# Mutating an antibody Fv against a bacterial N-acetyltransferase

The target is an N-acetyltransferase, or possibly one domain of it, from a Rhodospirillaceae bacterium. The site is a set of strands and their adjoining loops, and the binder is an antibody Fv.

Target sequence: MDDTTIRVINDDTVVIANDNTTIGYATFEKASGTLSYIFVNPAFRRRGYGARLLAASEKEAKKPLKPAEPISPLGRKFFSIIAKV

Starting heavy and light chains: VH: DVQLQESGPSLVKPSQTLSLTCSVTGDSITRWMWSWIRKFPGNRLEYMGFVNARGRTYYNPSLKSRISITRDTSKNQYYLDLNSVTTEDTATYYCANFFDPYWGQGTLVTVSA VL: DIVLTQSPATLSVTPGNSVSLSCRASQSVSSNLHWYQQKSHESPRLLIKYASIRLSGIPSRFSGSGSGTDFTLSINSVETEDFGMYFCQQLKSSNRTFGGGTKLEIK

The two are predicted to dock like this:
């Protein structure tokens, strides 16, 4: 059974976790329309969790989100990958 | 696995600054958010605040004028400073991972003359 | 701030009986509620995350239920090792307040 869940906490943080650990999270600023940080545990990377975190953050913000400046190296790599088909 | 350990003085005089260190092993503090929590005599818990992955902080409004949470990423440590303490700040202080159930063992800090 | 009210403050139980501990939030926290156990001289131990998800290694006699404002931690067939303090914590807001606790003690 897939027991990963996506939840919004702290009014500004999306978390994806299984029963035992946090897989990744993202923080967003609704007013400015920005995704201020995104992280996926290295053991879970390249499985679509980053895209799910962004999508859930945009759903909660009710608007598209762009990376906050300055963009971390990991954040820049993440957004460049998502922009491709 | 992630481990956290509090360290610092066990006795602080009123009006001084209470300063504690949390040493983290098993992961980089730059990847997660990290909290300070305290437990008063009488078993009351108070969330004090956190530092996020970019070094930004949140503070409990009841402490905002007196609290500072900082970090040193090269030492993988984060810190609590609580200014102008009184005897009512006597508590066991814990550092903890914001997301998962990794708590330090706690350190009792007594504030007395 | 979101206030969490735990009841009862003290719960006396004979081992082998079942109990329920209540946590009520002053506003909806959805399912963003954790339950902790704390025994004397120990750090808090997370039992249930997000209202109903029992952590690995936690005995199956512990379960959590509820959403919104009313939450329950259930302990079926209490064992002597279960006595101690129980706290709820909300994660809805950045000020992640705790309830006042319920002391579970031997009757």

All structures and binding changes described here are predictions of a computational model, not experimental observations. Numbering is sequential along each chain, and antibody residues are labelled heavy or light.

The target's strands present hydrophobic and aromatic side chains, including I9, V15, Y25, Y37 and F39, which mostly face the heavy chain. Its polar N10–D11 loop meets light CDR3, while its N18–T22 loop meets heavy CDR3 and the region around light CDR2. Each mutant is built from and compared with the working design, the best one up to that point.

## Light CDR3 and the target's N10–D11 loop

If light K92S is made, predicted binding is likely to be far poorer. The lysine forms backbone-to-backbone hydrogen bonds with target N10 and D11, and a salt bridge with D11. With serine, the model cannot place the antibody reliably. Serine has neither the charge nor the length of lysine, but which matters is unclear. The mutation is discarded.

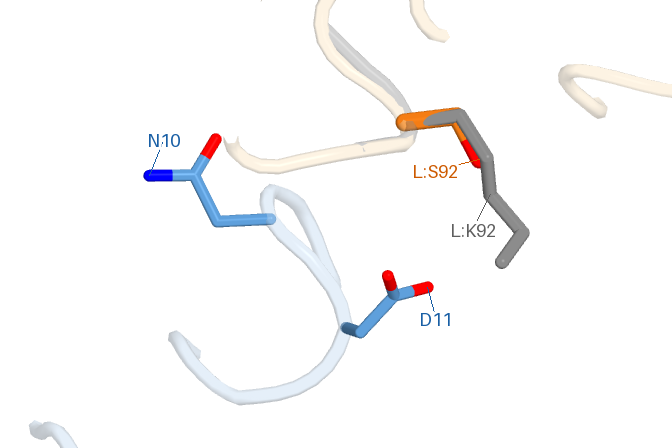
Light K92S, overlaid on the earlier pose beside target N10 and D11, with the old side chain gray, the new one orange and target residues blue. Here and below, any dashes link polar atoms that lie close in one sampled model; the text counts only contacts that most of the models share.

Light S93T is a large predicted loss for binding. The serine only grazes target N10 and D11, yet adding a methyl group leaves no dependable complex. The contacts do not explain this, although a β-branched residue might distort the neighbouring backbone that pairs with the target. Serine stays.

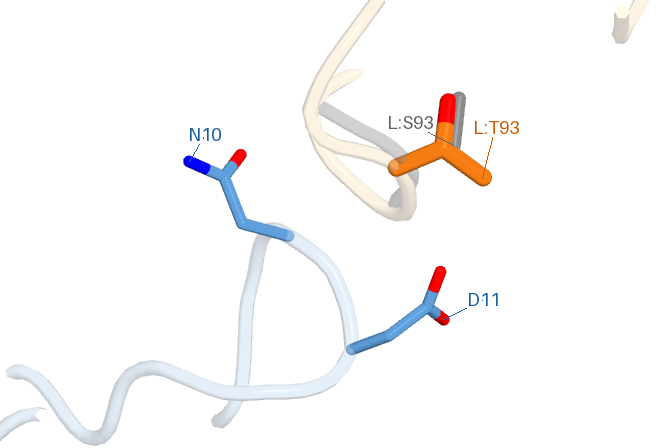
Light S93T, overlaid on the earlier pose near target N10 and D11.

## The aromatic strands and the CDR3 loops

If you make heavy R31Y, heavy R54L and light S56T together, predicted binding goes up. Heavy Y31 keeps the arginine's backbone hydrogen bond to target Y25 and its packing against F39. Heavy L54 gives up hydrogen bonds to the backbone of target S36 and P70 but still lies against Y37. Light T56 donates or accepts a hydrogen bond at target N20, which the serine hardly reached. Uncharged, greasier side chains plausibly suit the aromatic surface, though this mutant cannot apportion the credit. It becomes the working design.

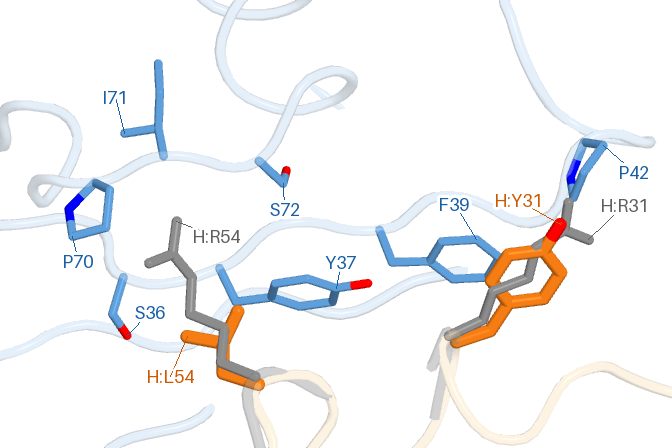
Heavy R54L and R31Y with nearby target residues, including S36, Y37, F39 and P70.

The light R96G mutant is classed by the model as strongly affinity-reducing. The arginine has only marginal contact with target I9 and N10, but with glycine no convincing pose emerges. Removing the side chain may loosen light CDR3 or leave a gap between the two variable domains. The mutation is dropped.

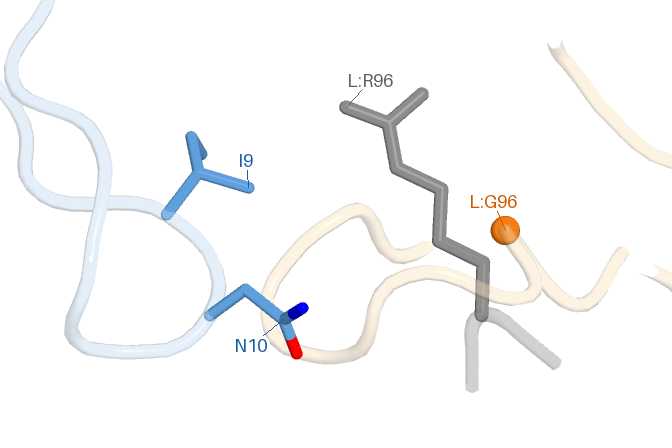
Light R96G near target I9 and N10.

If heavy W32F, heavy F98L and light K92I are made, computed binding is likely to be much poorer. Heavy W32 rests against target T22, Y25 and F39, heavy F98 against N10, and light K92 pairs with the N10–D11 loop. The mutant has no trustworthy pose. Smaller side chains at the heavy positions may cover less surface, and light 92 has already proved sensitive, but the effects cannot be separated. None is kept.

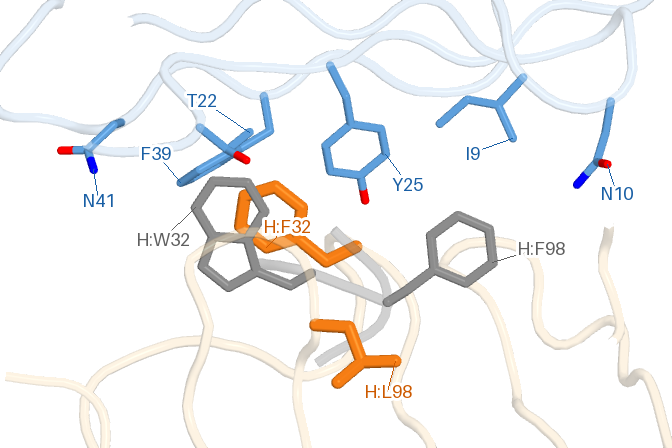
Heavy W32F and F98L with target residues including N10, T22, Y25 and F39.

The combination of heavy A53S, heavy F99I and light S94N is a large predicted loss for binding. In the working design, heavy A53 touches target Y37, light S94 lies at the fringe of N10 and D11, and heavy F99 nestles among I9, T13, V15, T22 and Y25. The mutant's placement is uncertain. Losing the phenyl ring is a reasonable suspect, since isoleucine offers no broad, flat face, but it is not tested alone. The working design is unchanged.

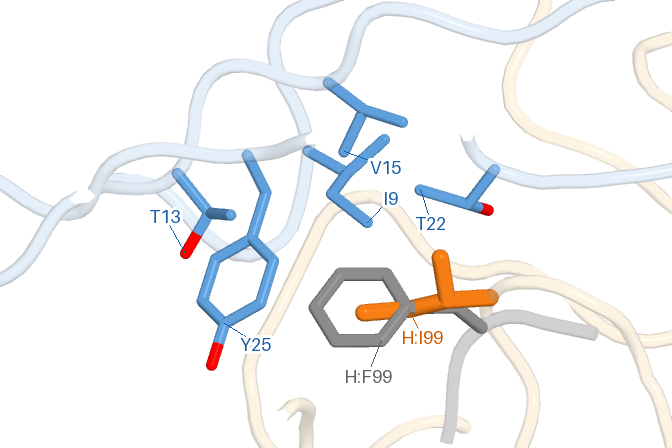
Heavy F99I, overlaid on the earlier pose among target I9, T13, V15, T22 and Y25.

If you make light R96Q, modelled binding goes up. Glutamine only brushes target N10, so the benefit appears indirect. Nearby, light S94 gains a hydrogen bond to target D11, while light K92 loses its salt bridge to that residue, which is evidently dispensable here. Unlike glycine, glutamine may preserve enough bulk to support the loop while letting it settle differently. The mutation is carried forward.

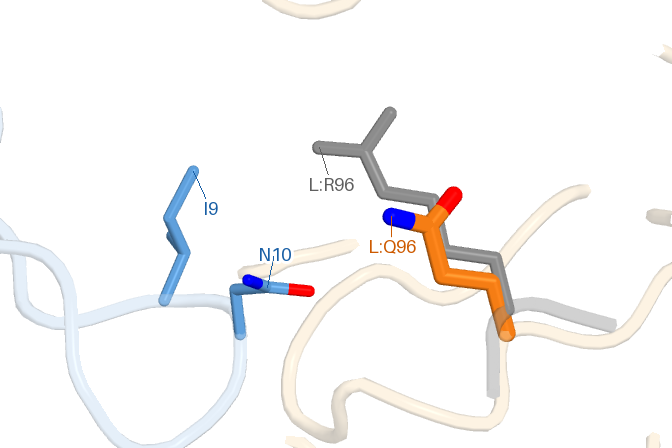
Light R96Q near target I9 and N10.

## Light CDR2 and the target's N18–T22 loop

The reversion light T56S is classed as roughly affinity-neutral in the prediction. The hydrogen bond to target N20 fades to a glancing contact at no clear cost. This suggests that the earlier triple mutant owed more to its heavy-chain mutations. The working design retains threonine.

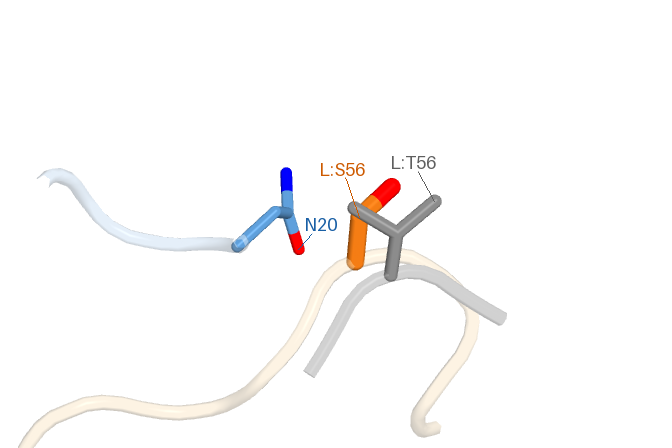
Light T56S beside target N20.

If light K49N is made, predicted binding is likely to be poorer. This framework lysine hydrogen-bonds to the backbone of target N18 and lies along D19, whereas asparagine makes no lasting contact. Light T56 trades its bond to target N20 for bonds to the D19 backbone, without making up the difference. Lysine's reach and positive charge probably suit this acidic loop, and it stays.

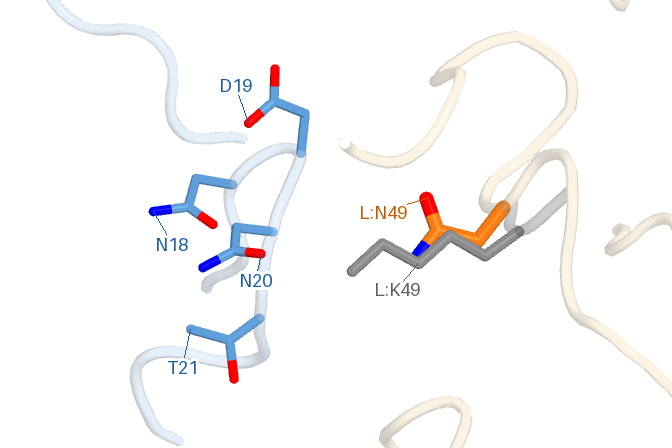
Light K49N beside target N18, D19, N20 and T21.

## The rim of the interface

Pairing heavy Y31N with light S94L is a large predicted loss for binding. Heavy N31 still bonds through its backbone to target Y25 and touches F39, though with a smaller, more polar side chain. Light L94 keeps the packing on target N10 and the backbone bond to D11, but lacks the hydroxyl for the side-chain bond. Heavy F50 also loses contact with target N10, and the return of the light K92 salt bridge does not compensate. Either mutation could be responsible, and both are discarded.

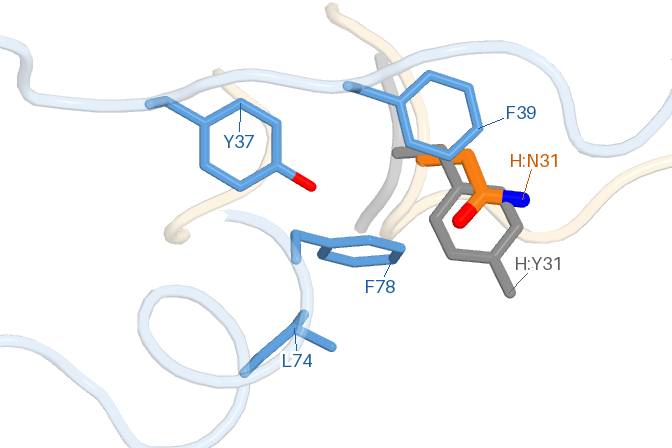
Heavy Y31N with target Y37, F39, L74 and F78.

If you make light T56E and light S93N, computed binding goes down. Light E56 maintains the hydrogen bond to target N20 and adds packing there, while light N93, like the serine, scarcely meets N10 and D11. However, light S94 loses its side-chain bond to target D11. A disturbed light CDR3 could explain the decline, as could a new negative charge near target D19. Neither mutation is kept.

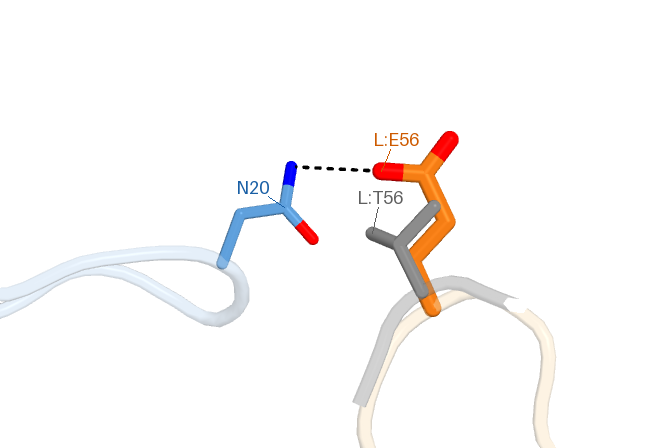
Light T56E beside target N20.

The double mutant heavy T30S and light I53V is classed as affinity-enhancing by the model. Heavy 30 loses its backbone hydrogen bond to target Y37 and now barely reaches it, while light V53 rests against target D19 as the isoleucine did. Each side chain is one carbon smaller, but the contacts offer no clear reason for the gain. This becomes the working design.

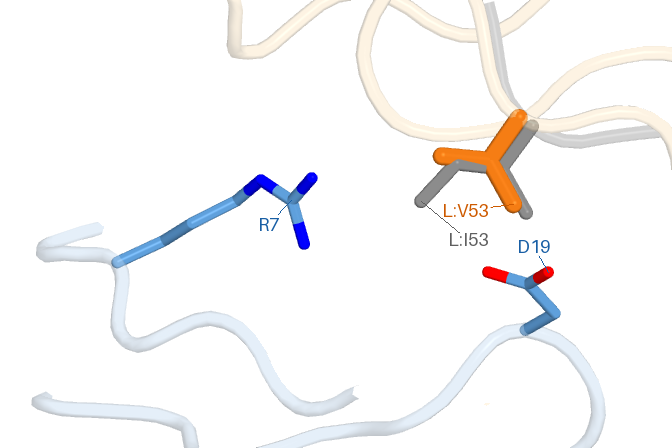
Light I53V with target R7 and D19.

If heavy S30D, heavy A53W and light T56V are made, predicted binding is likely to be far poorer, and no reliable complex is found. Heavy S30 and A53 both lie by target Y37, where aspartate would add charge and tryptophan considerable bulk. Light V56 cannot form a side-chain bond to target N20, although that bond seemed expendable earlier. Crowding near Y37 is plausible but unproven. All three are rejected.

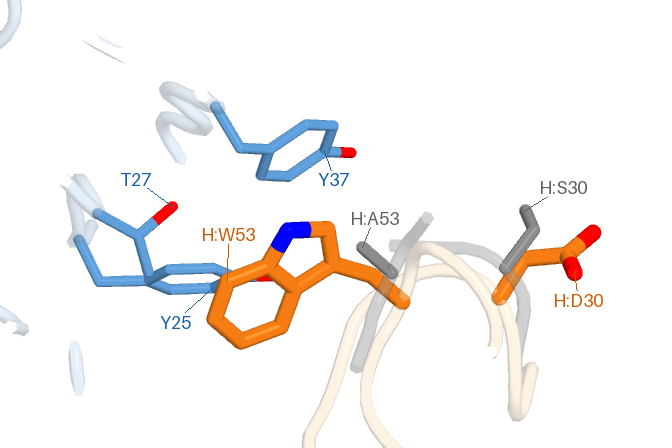
Heavy A53W and S30D with target Y25, T27 and Y37.

## Heavy CDR3 and the centre of the site

Heavy F99K is a large predicted loss for binding. The phenylalanine fills the patch formed by target I9, T13, V15, T22 and Y25, and with lysine the model finds no credible arrangement. Burying a charge on this largely nonpolar surface is probably costly. Together with the earlier mutant containing heavy F99I, the result suggests a need for a large hydrophobic ring. Phenylalanine stays.

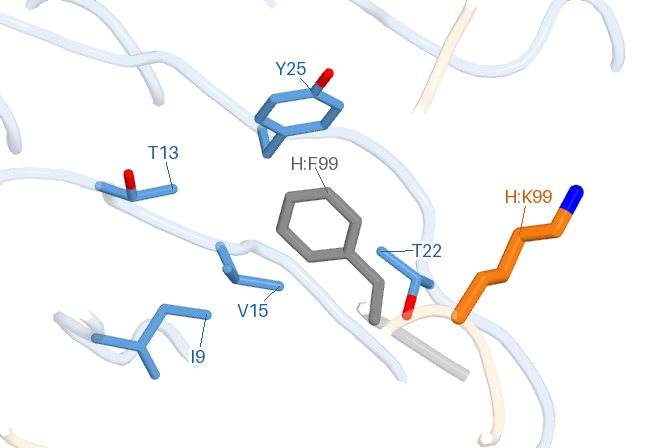
Heavy F99K among target I9, T13, V15, T22 and Y25.

If you make heavy A53W, heavy D100N and light Q96T, modelled binding goes down sharply, leaving the pose unresolved. Heavy D100 packs against target T21 and T22 and hydrogen-bonds to both, including the T22 backbone. Neutral asparagine may accept such bonds less well. However, tryptophan again replaces the small residue against target Y37, and threonine alters the sensitive light 96 position, so the cause is ambiguous. The mutant is discarded.

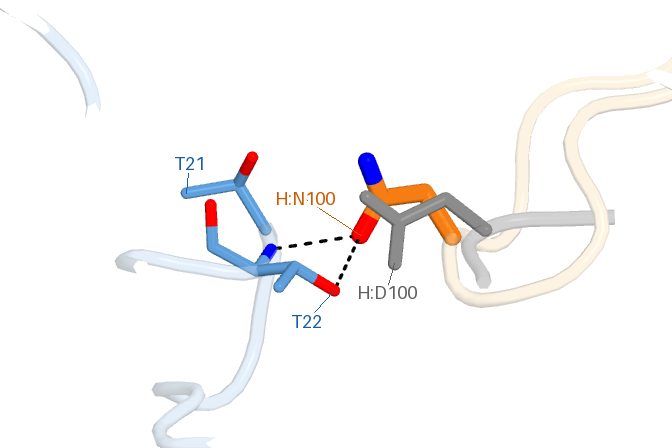
Heavy D100N beside target T21 and T22.

## The interface as a whole

The best design overall carries heavy T30S, R31Y and R54L with light I53V, S56T and R96Q. It is predicted to bind far better than the starting antibody, and its interface is modelled with confidence.

Final heavy and light chains: VH: DVQLQESGPSLVKPSQTLSLTCSVTGDSISYWMWSWIRKFPGNRLEYMGFVNALGRTYYNPSLKSRISITRDTSKNQYYLDLNSVTTEDTATYYCANFFDPYWGQGTLVTVSA VL: DIVLTQSPATLSVTPGNSVSLSCRASQSVSSNLHWYQQKSHESPRLLIKYASVRLTGIPSRFSGSGSGTDFTLSINSVETEDFGMYFCQQLKSSNQTFGGGTKLEIK

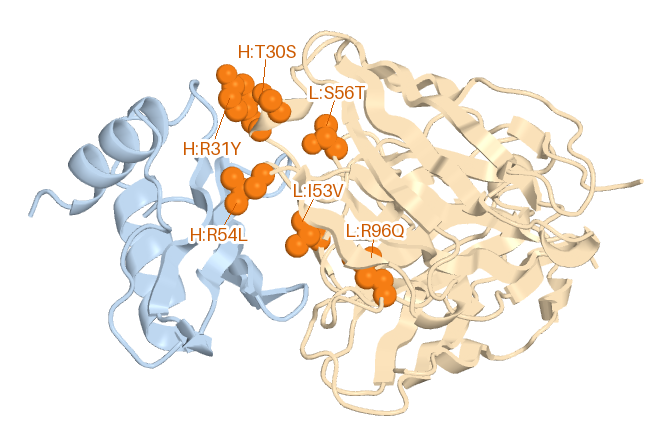
The final complex, with the target pale blue, the antibody pale orange and side chains that differ from the start shown as orange spheres.

The predictions favor a hydrophobic centre, with phenylalanine at heavy 99 against target I9, V15 and Y25. Heavy W32 and F98 flank it, and heavy Y31, A53 and L54 provide uncharged packing on target F39 and Y37. Support for these surrounding residues comes only from combined mutations.

Around this centre, the favored design offers polar partners. Light K49 reaches the target's N18–D19 backbone, and heavy D100 bonds to T21 and T22. Heavy R56 pairs with target E29, though it is never varied. At the target's N10–D11 loop, the predictions favor backbone pairing through light L91 and K92, serines at light 93 and 94, and glutamine at light 96. Light 56 accepts either serine or threonine.

The predictions argue against a charge at heavy 99, shortening light K49 or K92, branching at light 93 and glycine at light 96. More tentatively, they disfavor bulk at heavy 53. Light CDR3 calls for particular care, because even residues that hardly touch the target can change predicted binding greatly.